Reading an antibody interface on Diorhovirus thioredoxin

The starting design is an antibody Fv whose heavy and light chains both rest against the target, thioredoxin from Diorhovirus. All structures and binding effects here come from computation, not measurement.

Target sequence: MTVALIRTKGCQGCNIMVDILMQVVKAYAGSSGISFLIFDKTDVPNVILQYLGIKDFPTLVITSFERIVFDEEVVNCTLPKCKGDYFTILEGTQRYVDVTAAIEKYR

Starting design: VH: QVQLQESGGDLVKPGGSLRLSCAASGFTISDFSMNWVRQAPGKGLEWLSSIRPAGGTTNYADSVKGRFTISRDNAKNSLYLQMNSLRAEDTAVYYCARFTDIIVGGEAEAYWGQGTLVTVSS VL: QSALTQPPSASGSPGQSVTISCTGTSSDIGLYNDVSWYQQHPGKAPKLMIYEVSYRASGVPDRFSGSKSGNTASLTVSGLQAEDEADYFCSSEDEDYNWVFGGGTKLTVL

Predicted complex (target, then binder):
């Protein structure tokens, strides 16, 4: 399971989301099988942003994959589960409780 | 274990060229932003260049722009710095580094190699 | 491109607290929360102590803390110990995705 925050320069909500993500990391300390990542939008290929429908930042990506790799495997997933069961996309600044609720959906 | 190991540091004449290598182990180099940083003897750290994951976007400090080229070879899990038109002020220990972008179990780390010495002298 | 400004030296006695400043601009420290602090002992590579302004890296004791106000970031080392004697560098990424380091502060434990 992977929880990745995608941010960009000049983004006011991005600093808020980093702080919320760090609180979530502490709450899940000692849990196995969860990876937390922070990316800049320039770290993510445009084809992946388009495939996931990401238009605004910050964005939180939650997936059941053991590790999110922004490569062709994500783009080549044609199963209905890839959009509904494997990825949750939360655009904009999120509340702590909404982030934890989204994580629990994949556990 | 994550490890970074630089190699290729040497003595070169002004105007010469040198290629530095950085072998990564314990992680896939293409998943992370990678950086070159140098430290002249008795001086501070100077960031030189970065290369982004997947897209390969590169950035350069003004001091090396147009002379140095960062690249990576994902099949060899290695980072490179091609240095051309070397000057005496390029004399330094050169580090490859992965800055923090993974948080596992509430902990984060950055990784630096041991450094490789480049001396530019007549 | 501008270096971040640090005092060249700082000192304290064992058990005391020392604060090291790192001053940048509104285009790096003042706008972004990507400030890091590194410790470097002689002959060694830098070691990450603090990232994202105030978060401790793996294995870093609680006596290291970071903060930011305006264009100035601060590293505070409390309960000074002999092994804290080292050079300390701050870093930030600017609006053009260029990293900038401070000139370094030599911390002496008296």
């Amino acid at each position: 399971m992977t929880v990745a925050l995608i941010r960009t320069k000049g983004c006011q909500g991005c600093n808020i989301m980093v702080d919320i993500l760090m609180q979530v990391v502490k709450a899940y300390a000692g849990s196995s099988g969860i990876s937390f990542l922070i990316f800049d939008k320039t770290d993510v290929p445009n084809v992946i942003l388009q495939y996931l429908g990401i238009k605004d930042f910050p964005t939180l990506v939650i997936t059941s994959f053991e590790r999110i790799v922004f490569d062709e495997e994500v783009v080549n997933c044609t199963l209905p589960k890839c959009k509904g069961d494997y990825f949750t996309i939360l655009e904009g600044t999120q509340r702590y409780v909404d982030v934890t609720a989204a994580i629990e959906k994949y556990r | 274990q994550v490890q970074l190991q630089e190699s290729g540091g040497d003595l070169v004449k002004p105007g010469g060229s040198l290629r530095l290598s950085c072998a990564a182990s314990g992680f896939t180099i293409s998943d992370f932003s990678m950086n070159w940083v140098r430290q002249a003897p008795g001086k501070g750290l100077e960031w030189l260049s970065s290369i982004r994951p997947a897209g390969g976007t590169t950035n350069y400090a003004d001091s090396v722009k147009g002379r140095f080229t960062i690249s990576r070879d994902n099949a060899k899990n290695s980072l490179y710095l091609q240095m051309n038109s070397l000057r005496a002020e390029d004399t330094a220990v050169y580090y490859c580094a992965r800055f923090t972008d993974i948080i596992v179990g509430g902990e984060a780390e950055a990784y630096w190699g041991q450094g490789t010495l480049v001396t530019v002298s007549s | 491109q501008s270096a971040l400004t640090q005092p060249p030296s700082a000192s304290g006695s064992p058990g005391q607290s020392v604060t090291i400043s790192c001053t940048g601009t509104s285009s790096d420290i003042g706008l972004y929360n990507d400030v890091s602090w590194y410790q470097q002992h002689p002959g060694k590579a830098p070691k990450l102590m603090i990232y994202e302004v105030s978060y401790r890296a793996s294995g870093v004791p609680d006596r290291f803390s970071g903060s930011k106000s305006g264009n100035t970031a601060s590293l505070t080392v409390s309960g000074l110990q002999a092994e804290d004697e080292a050079d300390y560098f701050c870093s930030s990424e600017d609006e053009d995705y260029n990293w900038v380091f401070g000139g370094g502060t030599k911390l002496t434990v008296l």

Numbering runs sequentially along each chain. Binder residues are marked heavy or light, and all others belong to the target.

In CDR-H3, heavy Ile103 lies against hydrophobic Met22, Val25 and Ile38 and makes a backbone hydrogen bond with Phe36. Light Asp34 and light Glu93 form salt bridges with Lys9, which light Tyr32 and light Tyr97 also touch. Further salt bridges join light Glu52 to Arg7, heavy Arg52 to Asp43 and heavy Asp31 to Arg67. Each candidate is compared with the parent sequence, the best design so far, and its substitutions carry forward only if it improves on that sequence.

1. After heavy R52G and light L31Y, does the antibody bind more or less avidly? Prediction: less avidly, it seems. Glycine cannot reproduce heavy Arg52's salt bridge with Asp43, while light Leu31 only grazes Asn15 to begin with. The candidate has no reliable modelled placement, so blaming the missing charge is an inference.

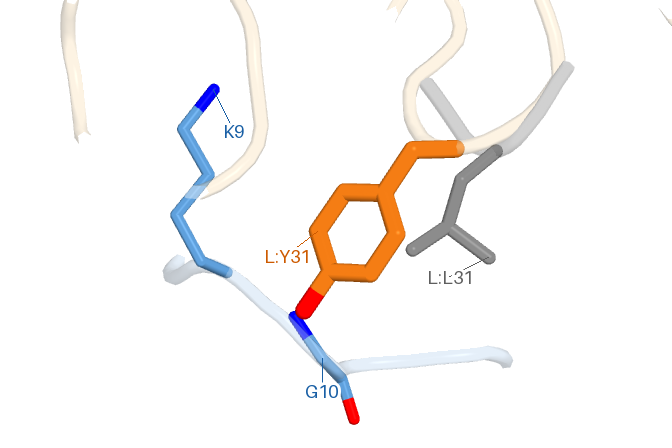
Light L31Y near Lys9 and Gly10, with the old side chain gray, the new one orange and target residues blue. Only one of the repeated predictions is pictured each time, with dashes for its possible hydrogen bonds; the discussion ignores those that don't recur across predictions.

2. What is your verdict on heavy D101Y/I103F: a help, a hindrance, or neither? Prediction: a help, and this becomes the parent sequence. Heavy Phe103 keeps isoleucine's contacts and adds packing against Phe36, while heavy Tyr101 only brushes that strand. Elsewhere, heavy Phe32 gains Leu37 and Phe39, heavy Thr28 gains Arg67, and heavy Ala54 loses Pro45. Fuller hydrophobic coverage may explain the gain, though neither substitution is isolated.

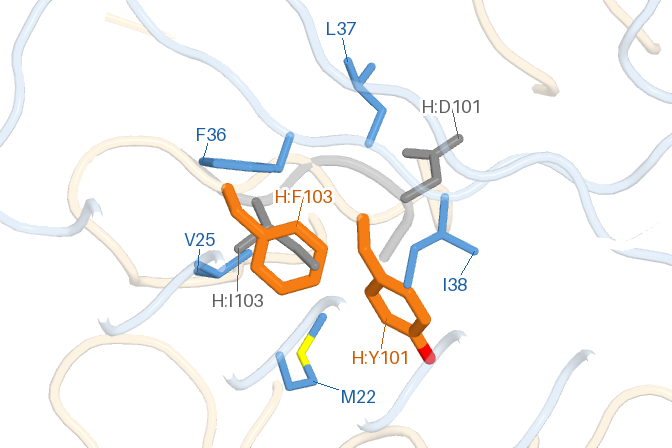
Heavy D101Y/I103F with target Met22, Val25, Phe36, Leu37 and Ile38.

3. Does heavy D31N/F103I represent an improvement in binding? Prediction: no, a regression. Heavy Asn31 trades the Arg67 salt bridge for contact with Val69, heavy Ile103 loses Ile38, and heavy Phe32 leaves Phe39. New light-chain contacts with Arg7 and Lys9 apparently do not compensate.

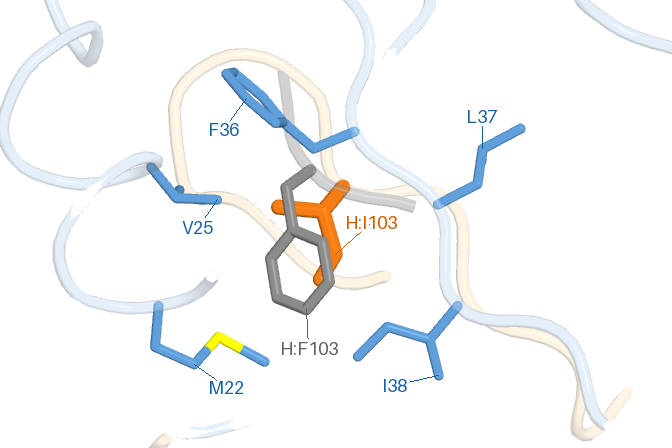
Heavy F103I among target Met22, Val25, Phe36 and Ile38.

4. With heavy V104A and light E95K/Y97S, is binding more or less avid? Prediction: far less avid. No trustworthy binding arrangement emerges, so we must reason from the parent sequence. Serine is probably too small to cover Lys9, Asp40 and Thr42 as light Tyr97 does, and light Lys95 could repel Lys9. Heavy Val104 has only a faint contact with Ser35 to lose.

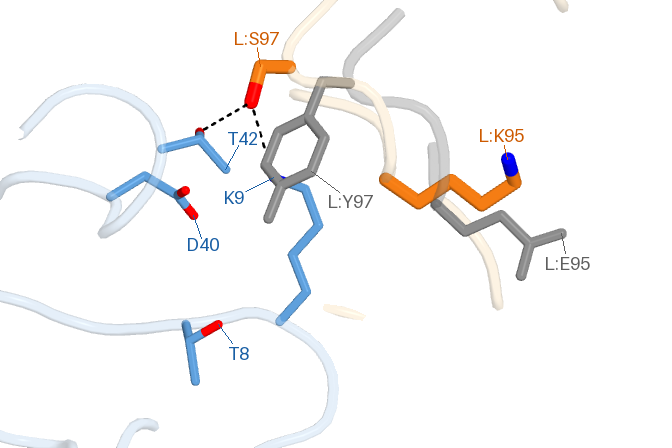
Light E95K/Y97S beside target Lys9, Asp40 and Thr42.

5. Would you call heavy R52F with light E93D a help, a hindrance, or neither? Prediction: a large hindrance. Heavy Phe52 still touches Thr42 but loses arginine's hydrogen bond to it and the Asp43 salt bridge. Light Asp93 keeps the Lys9 salt bridge, yet packs less and sits near negatively charged Asp40. Both substitutions plausibly worsen the charge match.

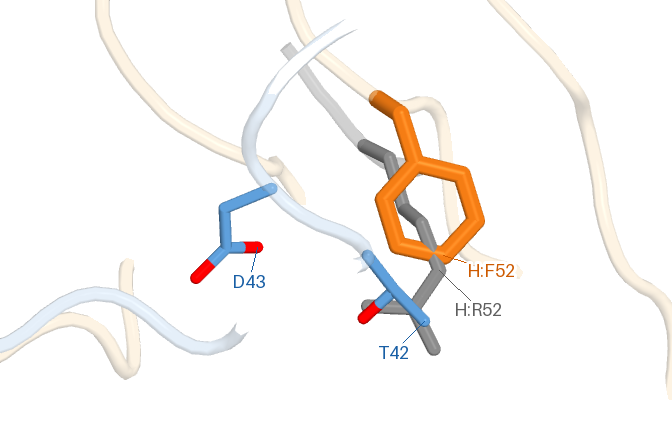
Heavy R52F beside target Thr42 and Asp43.

6. Is heavy G105Y/G106V with light D34Y an improvement? Prediction: no, a step back. Heavy Tyr105 reaches Ser31 and Ser32, and heavy Val106 settles against Val25 and Ala29. Light Tyr34 hydrogen-bonds to Arg7 and Asp40 but gives up the Lys9 salt bridge, and heavy Phe32 loses Phe39. Those losses, or the loss of glycine's backbone freedom, may outweigh the added contacts.

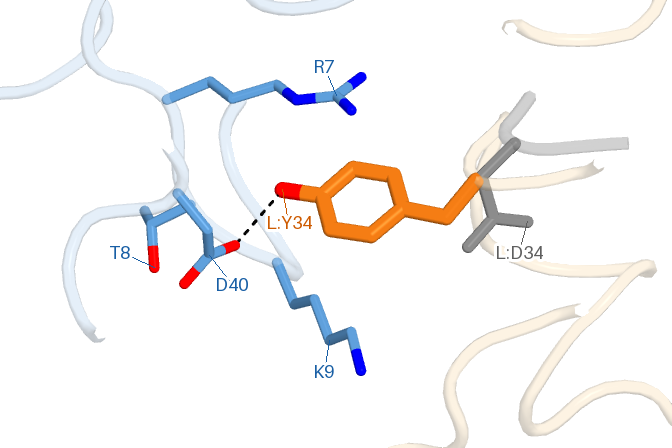
Light D34Y with target Arg7, Lys9 and Asp40.

7. After heavy D31N/P53S and light Y97D, does the antibody hold on more or less tightly? Prediction: much less tightly. Light Asp97 makes no lasting contact where tyrosine spans Lys9, Asp40 and Thr42, perhaps because it is short and shares Asp40's charge. Heavy Asn31 also drops the Arg67 salt bridge. A hydrogen bond from heavy Ser53 to the Asp43 backbone seems too little in return.

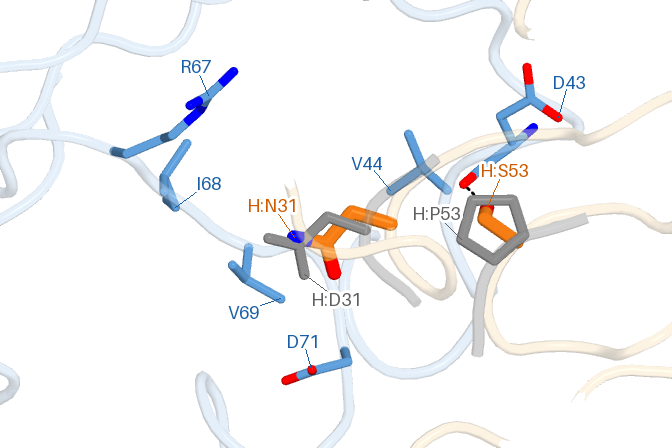
Heavy D31N/P53S near target Asp43, Arg67 and Val69.

8. How do you judge light D94E/Y97F: help, hindrance, or neither? Prediction: a hindrance. Light Phe97 retains Lys9 and Asp40 but loses Thr42, suggesting that tyrosine's hydroxyl suits this polar patch. Light Glu94 skims Lys9 just as aspartate does, though it may share the blame.

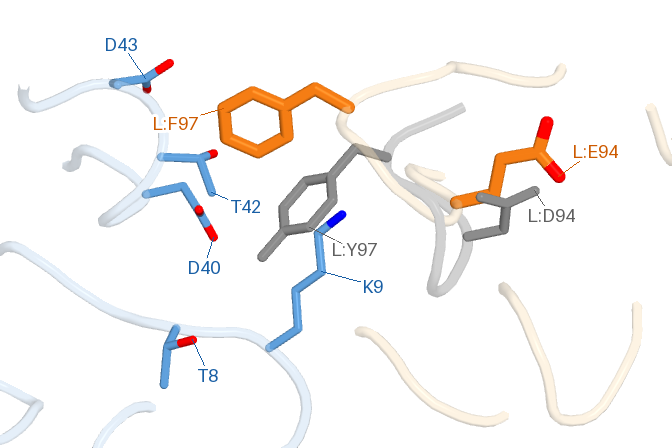
Light D94E/Y97F with target Lys9, Asp40 and Thr42.

9. Does heavy P53K/G106N improve binding? Prediction: no, a large regression. Heavy Lys53 exchanges proline's packing against Asp43 for a hydrogen bond to the Phe70 backbone, and heavy Asn106 meets Ala29. Meanwhile heavy Phe32 loses Leu37 and Phe39, and heavy Thr28 loses Arg67. Replacing proline and glycine may reshape the loops and displace their neighbours.

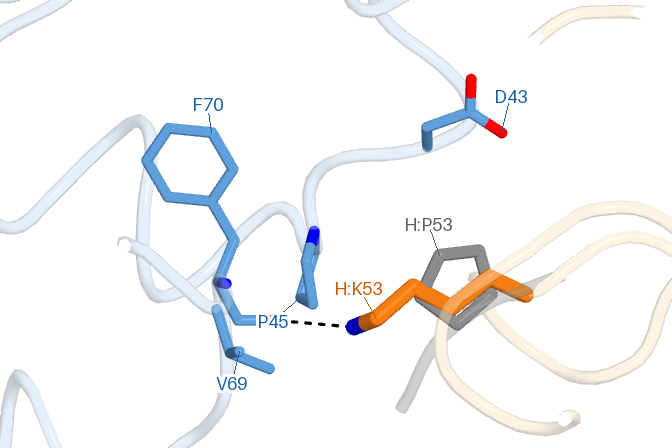
Heavy P53K near target Asp43, Pro45 and Phe70.

10. After heavy D31S/Y101I, is binding more or less avid? Prediction: apparently neither; it looks about the same. Heavy Ser31 gives up the Arg67 salt bridge, and heavy Ile101 remains as peripheral as tyrosine. That bridge appears dispensable, unless the two effects cancel.

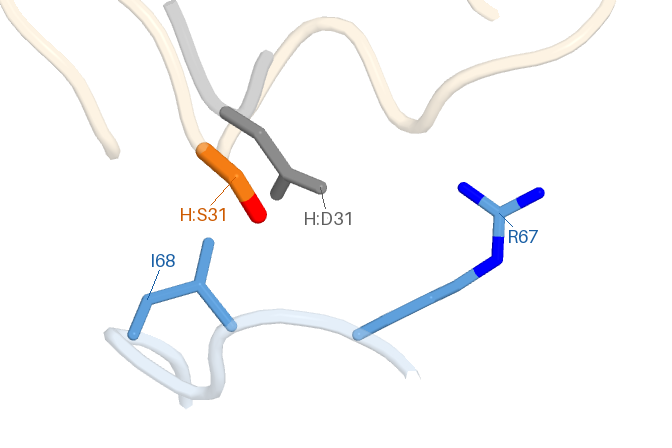
Heavy D31S beside target Arg67 and Ile68.

11. Is heavy A54S/Y101I a help, a hindrance, or neither? Prediction: neither, really. Heavy Ser54 rests more fully against Pro45, while heavy Ile101 again just skims Phe36, Leu37 and Ile38. Heavy position 101 seems not to need an aromatic ring.

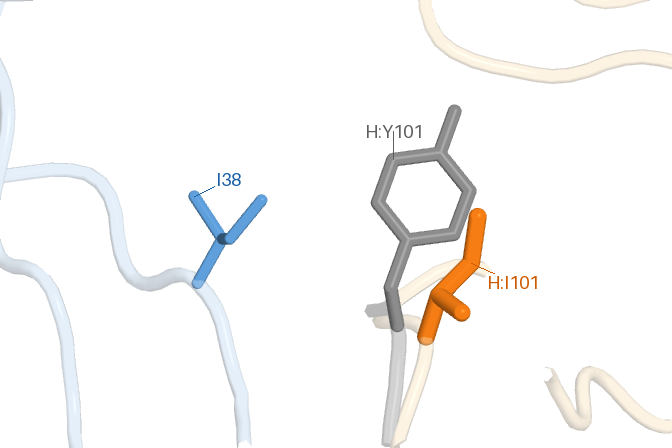
Heavy Y101I beside target Ile38.

12. Does heavy F103I with light E95S represent an improvement? Prediction: no, a regression. Heavy Ile103 keeps the Phe36 backbone bond but loses Ile38. Light Ser95 stays at the fringe of Lys9, without glutamate's charge. Reduced packing or weaker electrostatic attraction could be responsible.

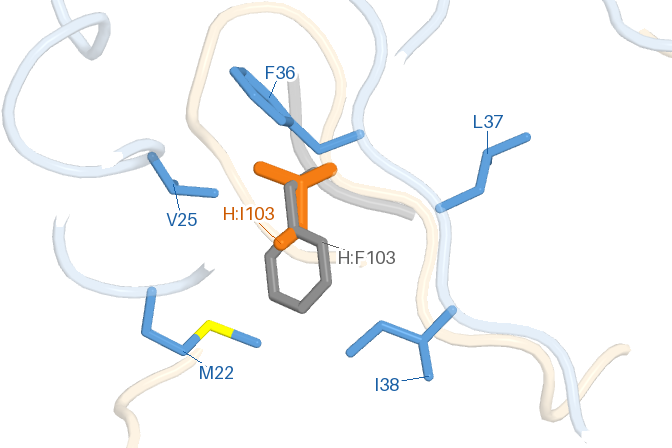
Heavy F103I with target Met22, Val25, Phe36 and Ile38.

13. Given heavy T100P and light Y51F, does the antibody bind more or less avidly? Prediction: far less avidly. Heavy Pro100 and heavy Phe32 both lack the parent sequence's contact with Phe39, although other CDR-H3 residues gain contacts along that strand. Light Phe51 still meets Met22. Proline may distort the loop, but the missing tyrosine hydroxyl could also matter.

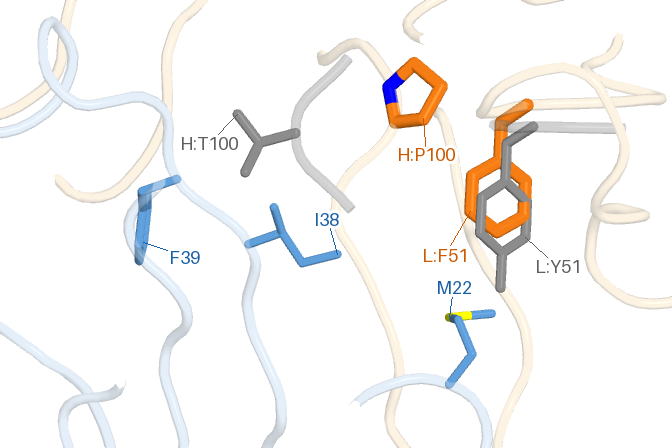
Heavy T100P and light Y51F with target Met22, Ile38 and Phe39.

14. What is your verdict on heavy I102E with light Y32D: help, hindrance, or neither? Prediction: a help, giving a new parent sequence. Light Asp32 stays against Lys9 and adds a hydrogen bond to the Gly10 backbone, while heavy Glu102 preserves contact with Leu37. Light Leu31 also gains Lys9, and light Glu52 gains Val18. The new bond and extra negative charge near lysine are plausible contributors, though the pair is only tested together.

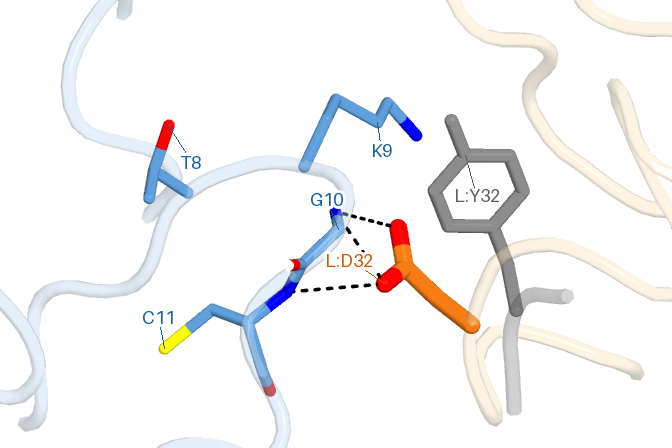
Light Y32D beside target Lys9, Gly10 and Cys11.

15. Is heavy T28A with light Y97I an improvement? Prediction: no, a regression. Light Ile97 touches Lys9 and Thr42 but loses both the packing and the hydrogen bond that tyrosine makes with Asp40. Heavy position 28 hardly meets Arg67 either way, so the tyrosine is the likelier loss.

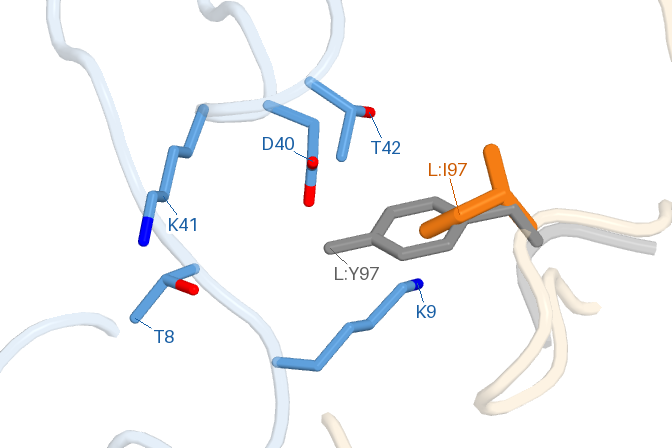
Light Y97I with target Lys9, Asp40 and Thr42.

16. After heavy F103I and light N33D/S54K, is binding more or less avid? Prediction: more avid, it seems, and all three substitutions are kept. Light Lys54 forms a salt bridge with Asp19 where serine has no stable contact, and light Asp33 adds a backbone hydrogen bond with Asn15. Heavy Ile103 again loses Ile38, but light Glu52 now reaches it, while heavy Glu102 and heavy Val104 engage Ser35. Since heavy F103I also appears in two poorer candidates, the light substitutions probably supply the gain.

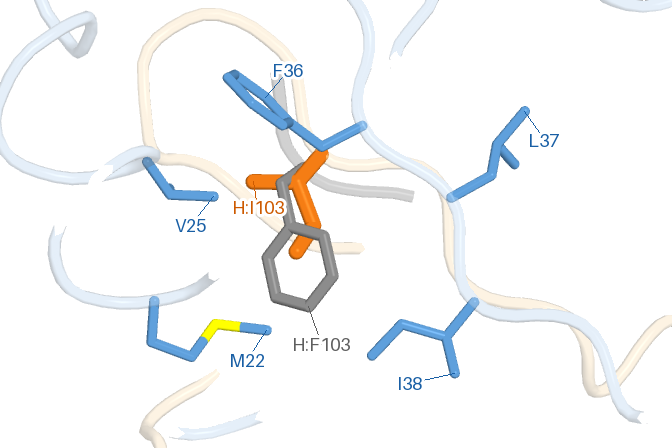
Heavy F103I alongside target Met22, Val25, Phe36 and Ile38.

Candidate 16 is the best overall and is predicted to bind far better than the start. It carries heavy D101Y/I102E and light Y32D/N33D/S54K, with heavy Ile103 restored.

Final design: VH: QVQLQESGGDLVKPGGSLRLSCAASGFTISDFSMNWVRQAPGKGLEWLSSIRPAGGTTNYADSVKGRFTISRDNAKNSLYLQMNSLRAEDTAVYYCARFTYEIVGGEAEAYWGQGTLVTVSS VL: QSALTQPPSASGSPGQSVTISCTGTSSDIGLDDDVSWYQQHPGKAPKLMIYEVKYRASGVPDRFSGSKSGNTASLTVSGLQAEDEADYFCSSEDEDYNWVFGGGTKLTVL

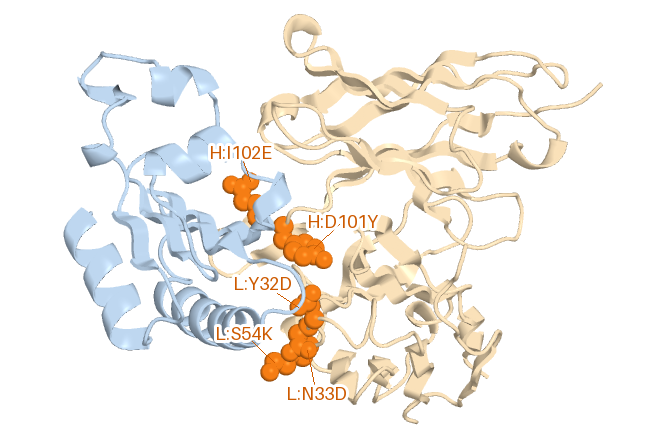
The final complex, with the target pale blue, the binder pale orange and side chains that differ from the start as orange spheres.

So what does this target want? The predictions favor acidic side chains at light 32, 34 and 93 around Lys9, and at light 52 opposite Arg7. They favor positive partners for the target's acids: heavy Arg52 for Asp43 and light Lys54 for Asp19. Heavy 103 suits isoleucine or phenylalanine against Met22 and Val25, with its backbone bonded to Phe36, while heavy Phe32 and heavy Thr100 cover Phe39. Light 97 suits tyrosine, whose ring and hydroxyl span Lys9, Asp40 and Thr42. Heavy 31, 54 and 101 appear more tolerant.

Although every substitution is tested in company, the predictions argue against replacing light Tyr97 or heavy Arg52, removing negative charge near Lys9, or disturbing loop shape by adding proline at heavy 100 or replacing heavy Pro53 and the CDR-H3 glycines. Matching the target's charges while preserving the loops appears to matter more than simply adding contacts.